# Nanobody design against a Streptomyces HicB family protein

The binder covers a surface of this Streptomyces HicB family protein where a helix runs beside a set of strands. The helix presents acidic and hydrophobic side chains, while the strands and neighbouring loops mix polar groups with nonpolar patches.

Target sequence: MITYKATAERRGPFWVVRVDGLPEGEQNTTQGLTWTEAHENARDLVSLVLGIDDDPAAYAVELLLAEASGRTTPTH

Starting binder, a 121-residue nanobody (VHH): EVQLVESGGGLVQAGGFLRLSCELRGSTISLKPMAWFRQAPGKEREFVAGMDGDTYYEEFVKGRFTISRDNAKSTVYLQMSSLKPEDTAIYFCARIFGPLGYVSYEYGAYWGRGTQVTVSS

A model of the two together, with the target as the first chain:
């Protein structure tokens, strides 16, 4: 089972999501109003772009906060 | 390979009609939100019509354009009538990730390649 990594960044009322590992030249962004919706839409984008069923057993998406949000920065 | 493929554009006289088609190849639209946008030269891309469980139209096309879908063919249509020169634009089909009206179209759309519609006087 392949796991696609995706990063989410807050932009106004939306989580903007970038999915890694999709074929070069394919549209690789999506969005969601909530974290759960952003994750669901990321799965949906992978299913669409690769032409595969969105079966949870076929692939996974790991949704992470975009880098600059790490707690390692603010602790000194 | 997944693609959204628009067709049915062309040159038409004012007052005429066209039917645009948008086929999703390599996957199914499976009742997902779909929309039509347009972009005239020098202007930003703008929403025209969309559908999920309901249909939505911008005011400037109400009564003239109708969106519909055929899930068995993975195709969405835009029936255009009473065409005006100001309808001249590239028309884009999009698969929308989220509820229509609550989506950043910059990030929340998977875009087709577009089909040109030109309406002459």
């Amino acid at each position: 089972m392949i796991t696609y990594k995706a990063t989410a960044e807050r932009r106004g009322p939306f989580w903007v999501v970038r999915v890694d590992g999709l074929p070069e030249g394919e549209q690789n962004t999506t969005q969601g109003l909530t974290w759960t919706e952003a994750h669901e839409n990321a799965r949906d984008l992978v299913s669409l772009v690769l032409g595969i069923d969105d079966d949870p057993a076929a692939y996974a998406v790991e949704l992470l906060l975009a880098e600059a949000s790490g707690r390692t920065t603010p602790t000194h | 390979e997944v693609q959204l493929v628009e067709s049915g554009g062309g040159l038409v006289q004012a007052g005429g009609f066209l039917r645009l088609s948008c086929e999703l190849r390599g996957s199914t639209i499976s009742l997902k939100p779909m929309a039509w946008f347009r972009q005239a030269p020098g202007k930003e891309r703008e929403f025209v019509a969309g559908m999920d469980g309901d249909t939505y139209y911008e005011e400037f096309v109400k009564g003239r354009f109708t969106i519909s879908r055929d899930n068995a063919k993975s195709t969405v249509y835009l029936q255009m009538s009473s065409l005006k020169p100001e309808d001249t634009a590239i028309y884009f089909c999009a698969r929308i990730f989220g509820p229509l009206g609550y989506v950043s179209y910059e990030y929340g759309a998977y875009w087709g390649r577009g089909t040109q519609v030109t309406v002459s006087s």

Every structure and outcome here is a prediction, with no measured affinity behind it. Residues are numbered sequentially along each chain, without an antibody numbering scheme.

At the start, the binder's CDR3 loop reaches from target strand residues R11, F14, V16, T30 and Q31 to helix residues N41, D44, L45, L48 and V49. Binder K32 in CDR1 and V2 and L24 in the framework also meet the helix. Each round modifies the best design so far and is compared with it.

## Round 1: S104N

S104N, in the binder's CDR3, leaves predicted binding about the same. Serine rests against target F14, whereas the larger asparagine only grazes target Q31. Binder Y102 picks up F14, and binder Y110 loses its hydrogen bond to target E26, so gains and losses may cancel. The starting design stays.

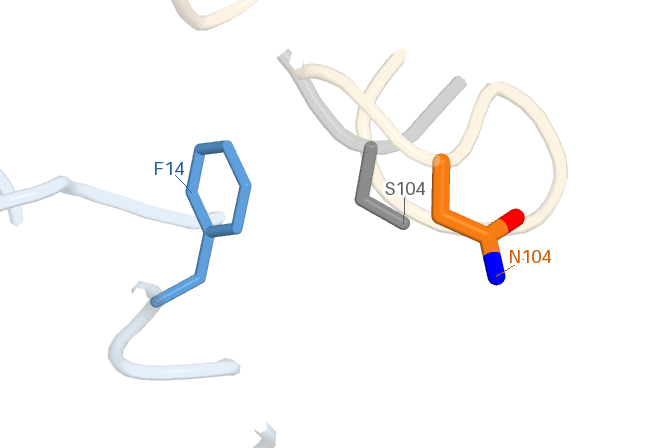
S104N near target F14, with the old side chain in gray, the new one in orange and the target in blue. Only one of the repeated predictions is pictured each time, with dashes for its possible hydrogen bonds; the description keeps to bonds found in a majority of the models.

## Round 2: F97K

The CDR3 substitution F97K is predicted to diminish binding greatly. Phenylalanine lies against target T30, N41, D44 and L45, and its backbone hydrogen-bonds to Q31 and N41. With lysine, the binder cannot be placed reliably. A charged side chain probably suits this partly hydrophobic spot poorly, despite the nearby acid, and it is dropped.

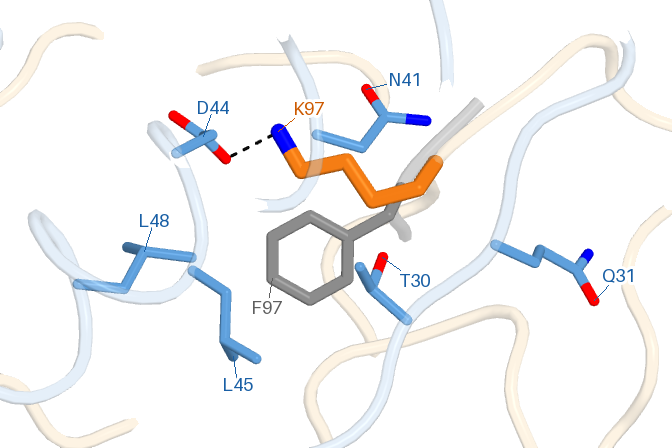
F97K among target T30, Q31, N41, D44, L45 and L48.

## Round 3: F97L and Y107H

With F97L and Y107H together in CDR3, computed binding goes down. Leucine replaces the ring on the target helix, and histidine replaces a tyrosine that hydrogen-bonds to target R11, touches V16 and pairs its backbone with T30. The new pose is too uncertain to interpret, and the effects cannot be separated. The pair is discarded.

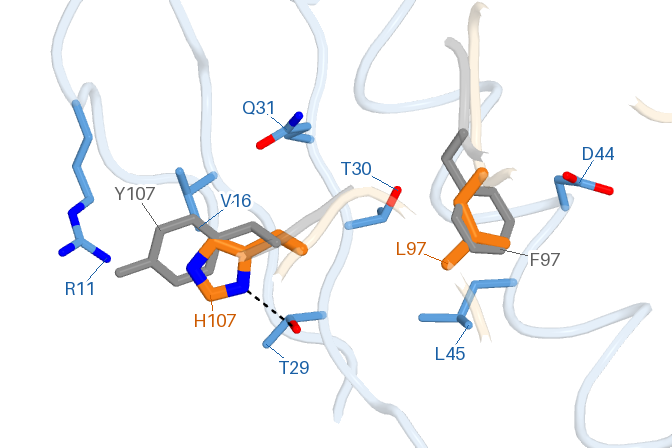
F97L and Y107H with target R11, V16, T29, T30, Q31, D44 and L45.

## Round 4: P99K

P99K, in CDR3, is predicted to boost binding. Proline and lysine alike only brush target E37, so no direct salt bridge explains the gain. Binder S104 gains a backbone hydrogen bond to target Q31 as binder F97 loses its own, and binder Y107 trades backbone pairing with target T30 for packing against T29 and T30. Removing proline may let the loop settle differently, and a positive charge may suit the acidic surroundings. P99K is carried forward.

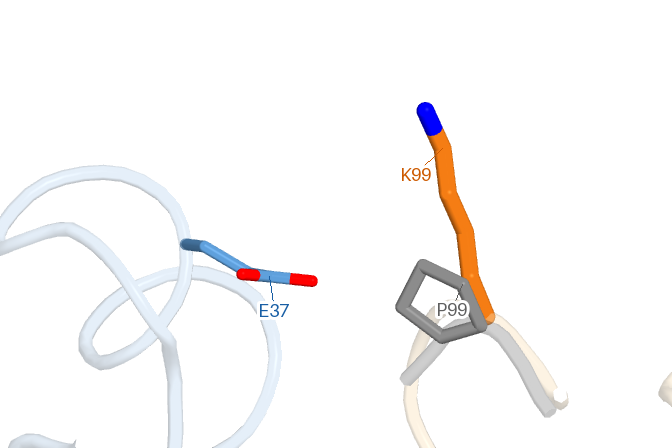
P99K beside target E37.

## Round 5: R95H

Predicted binding is weaker with R95H, at the base of CDR3. Arginine forms a salt bridge with target D44 and leans on L48. Histidine still touches L48 but offers D44 only a hydrogen bond, and binder V2 comes away from target L48 and V49. The likely cost is the charge pair, since histidine is shorter and mostly neutral. R95 stays.

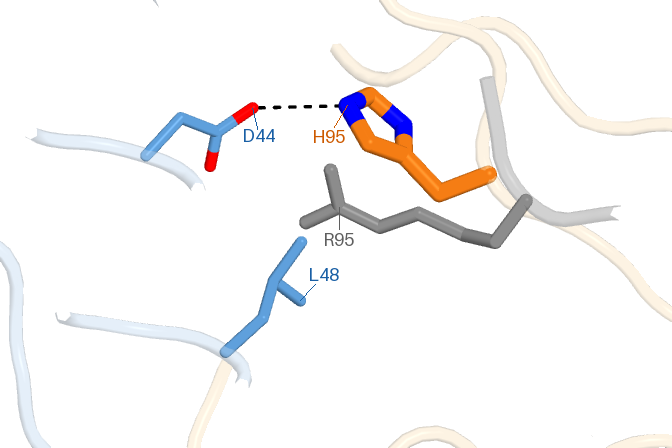
R95H with target D44 and L48.

## Round 6: F97L and Y102R

Computed binding goes up when F97L is paired with Y102R in CDR3. Leucine covers less of the target than phenylalanine but still lies against D44 and L45, with a backbone hydrogen bond to N41. At binder position 102, tyrosine touches target F14, L33 and E37 and hydrogen-bonds to E37. Arginine keeps L33 and forms a salt bridge with E37.

That charge pair plausibly outweighs the hydrogen bonds that binder Y110 and W111 lose to target E26 and Q27, although neither substitution is tested alone. Both are carried forward.

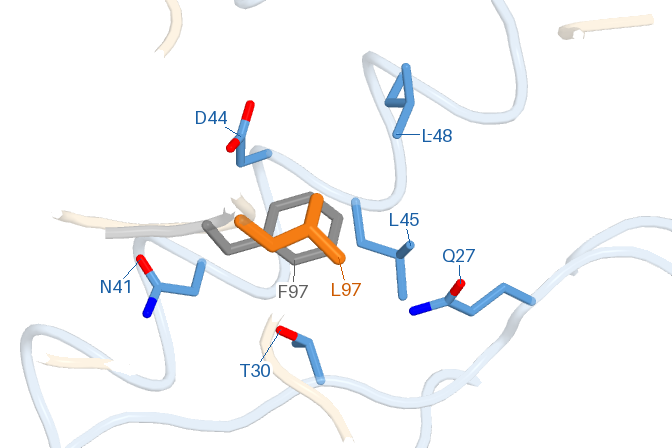
F97L among target Q27, T30, N41, D44, L45 and L48.

## Round 7: S104N

On the updated CDR3, S104N makes the design less likely to bind, by the model. Serine now hydrogen-bonds to target Q31 as well as touching F14. Asparagine keeps F14 but bonds to Q31 through its backbone, and binder Y107 loses a backbone hydrogen bond to target T30. The contrast with round 1 suggests that serine's value depends on the surrounding loop. S104 is retained.

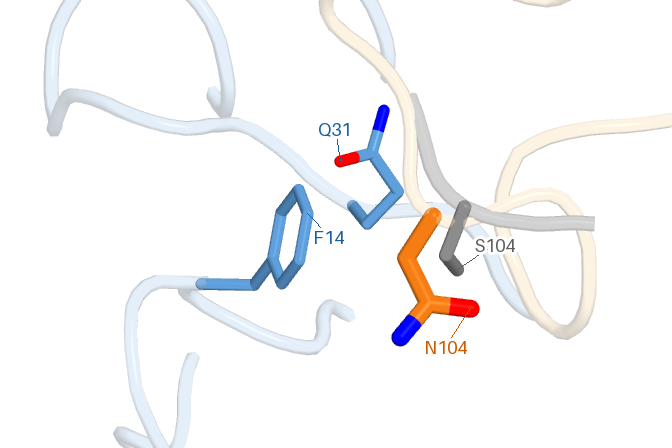
S104N with target F14 and Q31.

## Round 8: Y56L and S104N

Combining Y56L in CDR2 with S104N in CDR3 sends computed binding sharply down. The contact changes repeat those of round 7, and binder position 56 has no lasting contact with the target as either residue. The larger drop points to an added cost from Y56L, perhaps within the nanobody's own fold, which the contacts do not explain. Neither is kept.

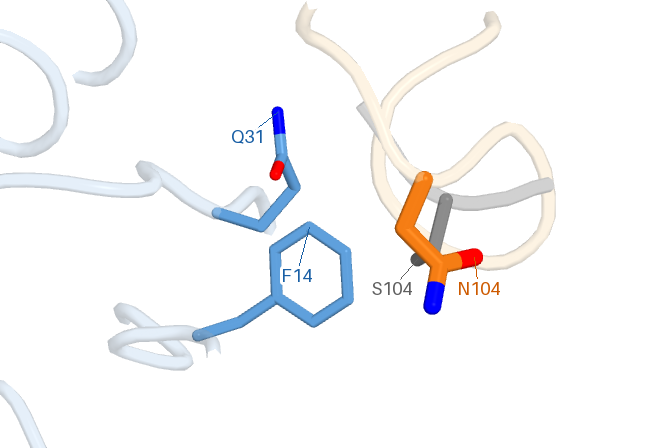
S104N beside target F14 and Q31.

## Round 9: T28H

T28H, in CDR1, is predicted to diminish binding. Neither threonine nor histidine holds a consistent contact with the target, so the interface offers no explanation. Threonine stays.

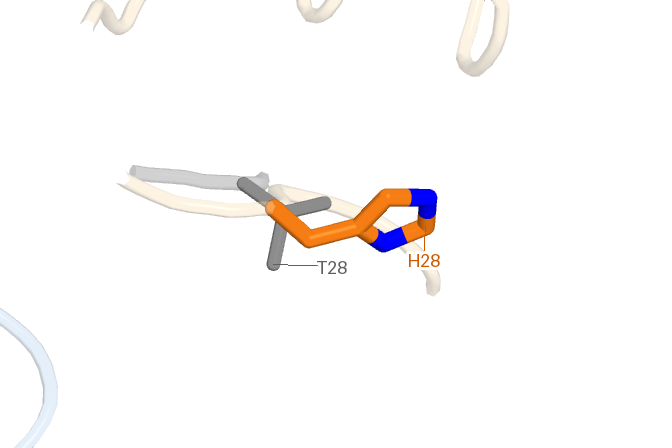
T28H, with no target residue close enough to draw.

## Round 10: A109Y

Predicted binding is stronger with A109Y in CDR3. Both residues hydrogen-bond to target Q27 through the backbone, and the ring adds no target contact of its own. Binder L97 gains a backbone hydrogen bond to target Q31 while leaving D44, binder S104 trades its side-chain bond to Q31 for packing, and binder Y107 loses a backbone bond to target T30. Tyrosine may therefore act indirectly, by shaping the loop. A109Y is carried forward.

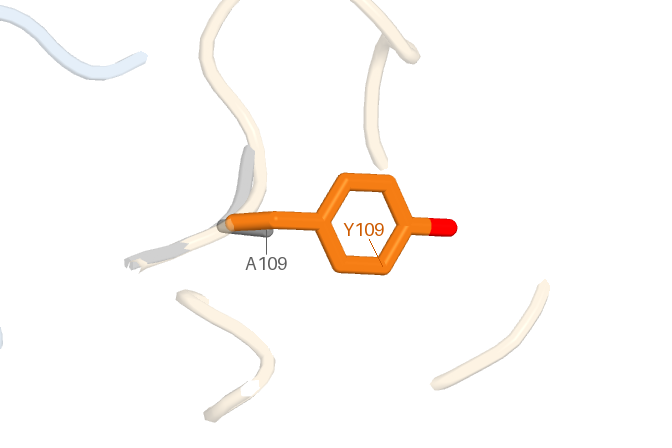
A109Y, with no target residue near enough to be shown.

## Round 11: T28H

With Y109 in place, T28H makes little difference to computed binding. The CDR1 histidine now just reaches target D53, where threonine has no stable contact. This faint approach might offset the cost seen in round 9, but the evidence is thin. The best design so far is unchanged.

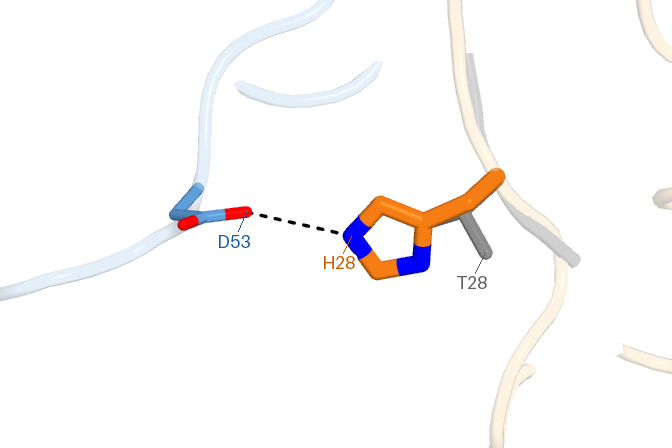
T28H near target D53.

## Round 12: L97S and Y107H

L97S and Y107H, both in CDR3, leave the design far less likely to bind, by the model. Serine gives up leucine's contact with target L45 and engages Q31. Histidine loses tyrosine's hydrogen bond to target R11 and its spread over V16 and T29 to Q31, instead touching F14 and making a backbone bond to Q31.

The whole binder shifts, and its V2, L24 and R102 lose their packing against target V49, L48 and L33, respectively. Smaller, more polar side chains seem unable to hold the loop in place, though each one's share is unknown. Both are dropped.

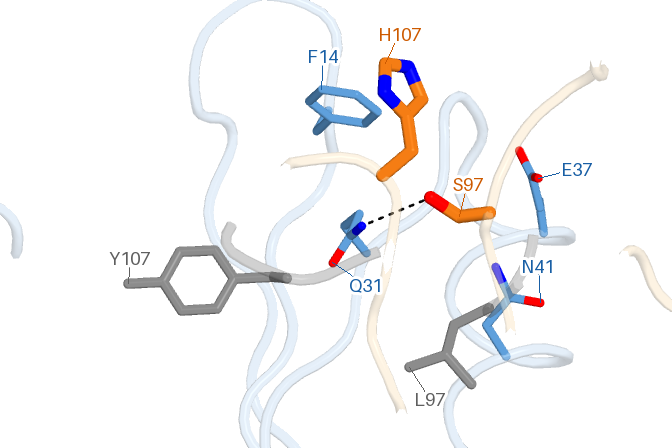
L97S and Y107H with target F14, Q31, E37 and N41, the old binder laid onto the new pose.

## Round 13: R102L and G108N

Predicted binding is much weaker with R102L and G108N in CDR3. Leucine loses arginine's salt bridge to target E37 and its contact with L33. Asparagine presses against target Q31, which glycine only skims, while binder L97 loses its backbone hydrogen bonds to target Q31 and N41. Lost charge pairing and crowding could each contribute. R102 and G108 remain.

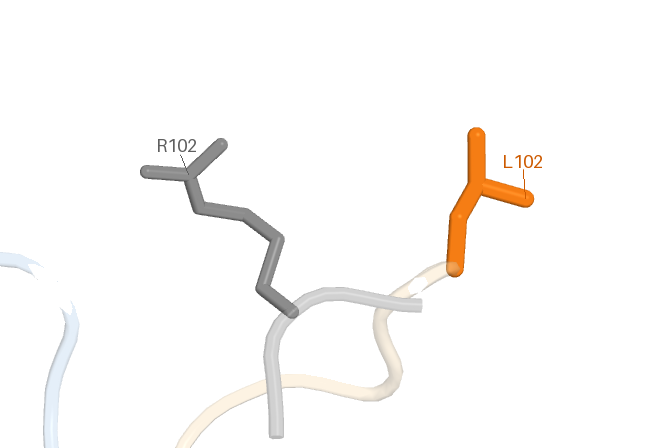
R102L with the old binder laid onto the new pose and no target residue close enough to draw.

## Round 14: E58A

Computed binding holds roughly level with E58A in CDR2. Neither glutamate nor alanine makes a persistent target contact, so removing this negative charge appears to matter little, even against an acidic target. The substitution is not carried forward.

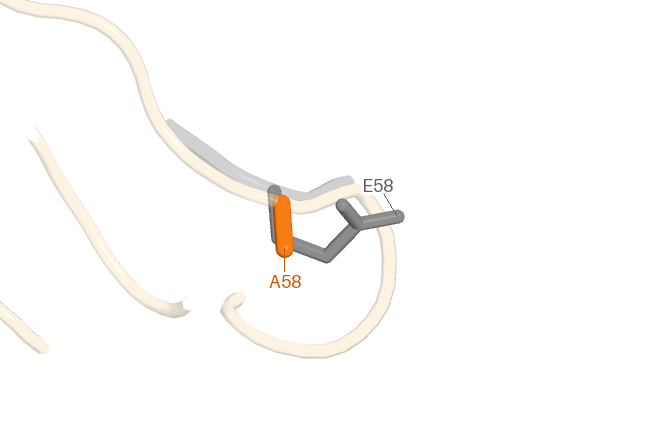
E58A, with no target residue within drawing range.

## Round 15: L97N

L97N, in CDR3, is predicted to diminish binding severely. Asparagine is close to leucine in size but polar. It keeps the backbone hydrogen bond to target Q31 and loses both the bond to N41 and the contact with L45. Binder K32 also loses its salt bridges to target D44 and D54. Together with the lysine and serine variants, this suggests that position 97 needs a hydrophobic side chain. Leucine stays.

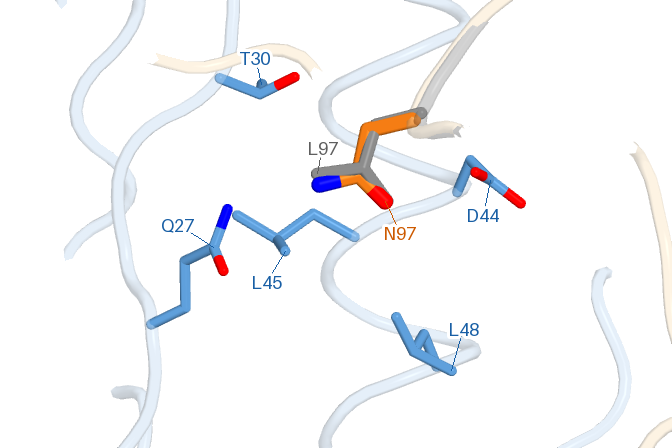
L97N among target Q27, T30, D44, L45 and L48.

## Round 16: G108N

With G108N alone in CDR3, computed binding goes down steeply. Where glycine hardly meets target Q31, asparagine hydrogen-bonds to T30 and the backbone of Q31. However, binder L97 loses its backbone bonds to target Q31 and N41, and binder V103 leaves Q31, as in round 13. The added side chain seems to make its own bonds at the expense of the rest of the loop. Glycine is retained.

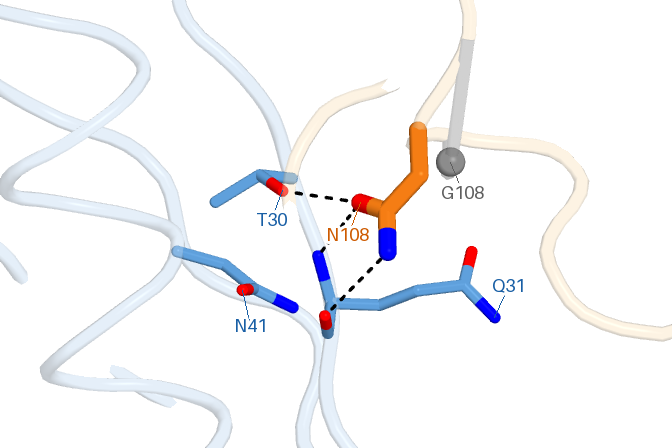
G108N with target T30, Q31 and N41.

## Round 17: G26Y and I96N

G26Y in CDR1 with I96N in CDR3 gives far weaker predicted binding. Tyrosine loses glycine's slight contact with target G51, and binder position 96 only grazes target D44 before and after. Binder L97 and Y107 gain contacts, but V2 and L24 come off the target helix and K32 loses its salt bridge to target D54. Either substitution might distort its loop, and neither is isolated. Both are discarded.

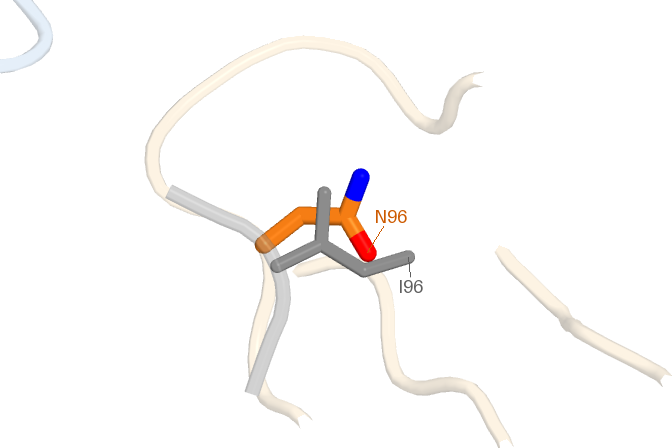
I96N, with no target residue close enough to appear.

## The design with F97L, P99K, Y102R and A109Y

The best design overall comes from round 10. Its predicted binding is far stronger than that of the start, and its interface is modelled with confidence.

Final sequence: EVQLVESGGGLVQAGGFLRLSCELRGSTISLKPMAWFRQAPGKEREFVAGMDGDTYYEEFVKGRFTISRDNAKSTVYLQMSSLKPEDTAIYFCARILGKLGRVSYEYGYYWGRGTQVTVSS

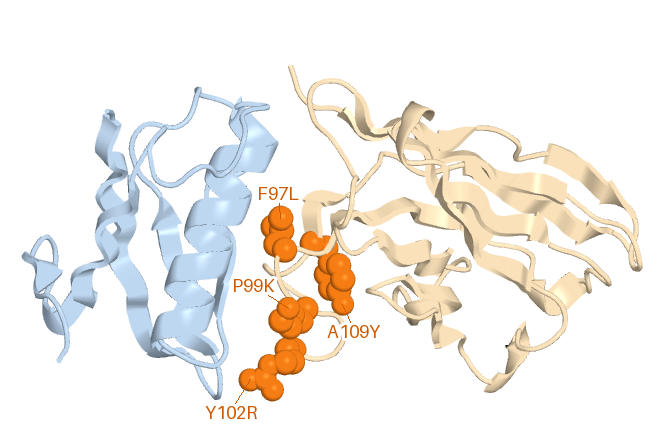
The whole final complex, with the target in pale blue, the binder in pale orange and the side chains that differ from the start as orange spheres.

## What this target wants from a binder

The predictions favor positive side chains that reach the target's acids: binder R95 pairs with D44, K32 with D44 and D54, and R102 with E37. They also favor a hydrophobic residue at binder position 97, lying on target L45 with its backbone bonded to Q31 and N41. Binder V2, L24 and Y110 cover the hydrophobic patch around target L48.

Along the strands, the favored design keeps tyrosine at binder position 107 to span target R11, V16 and T29 to Q31, with a small serine at 104 and glycine at 108. Lysine at 99 and tyrosine at 109 improve predicted binding, possibly through loop shape.

The predictions argue against polar or charged residues at 97, histidine at 95, and asparagine at 108 or, in the revised loop, at 104. Y107H, R102L, G26Y, I96N and Y56L also look unfavorable, though each appears only in combination. A new hydrogen bond seems worth little here if it displaces the contacts that hold CDR3 against the target.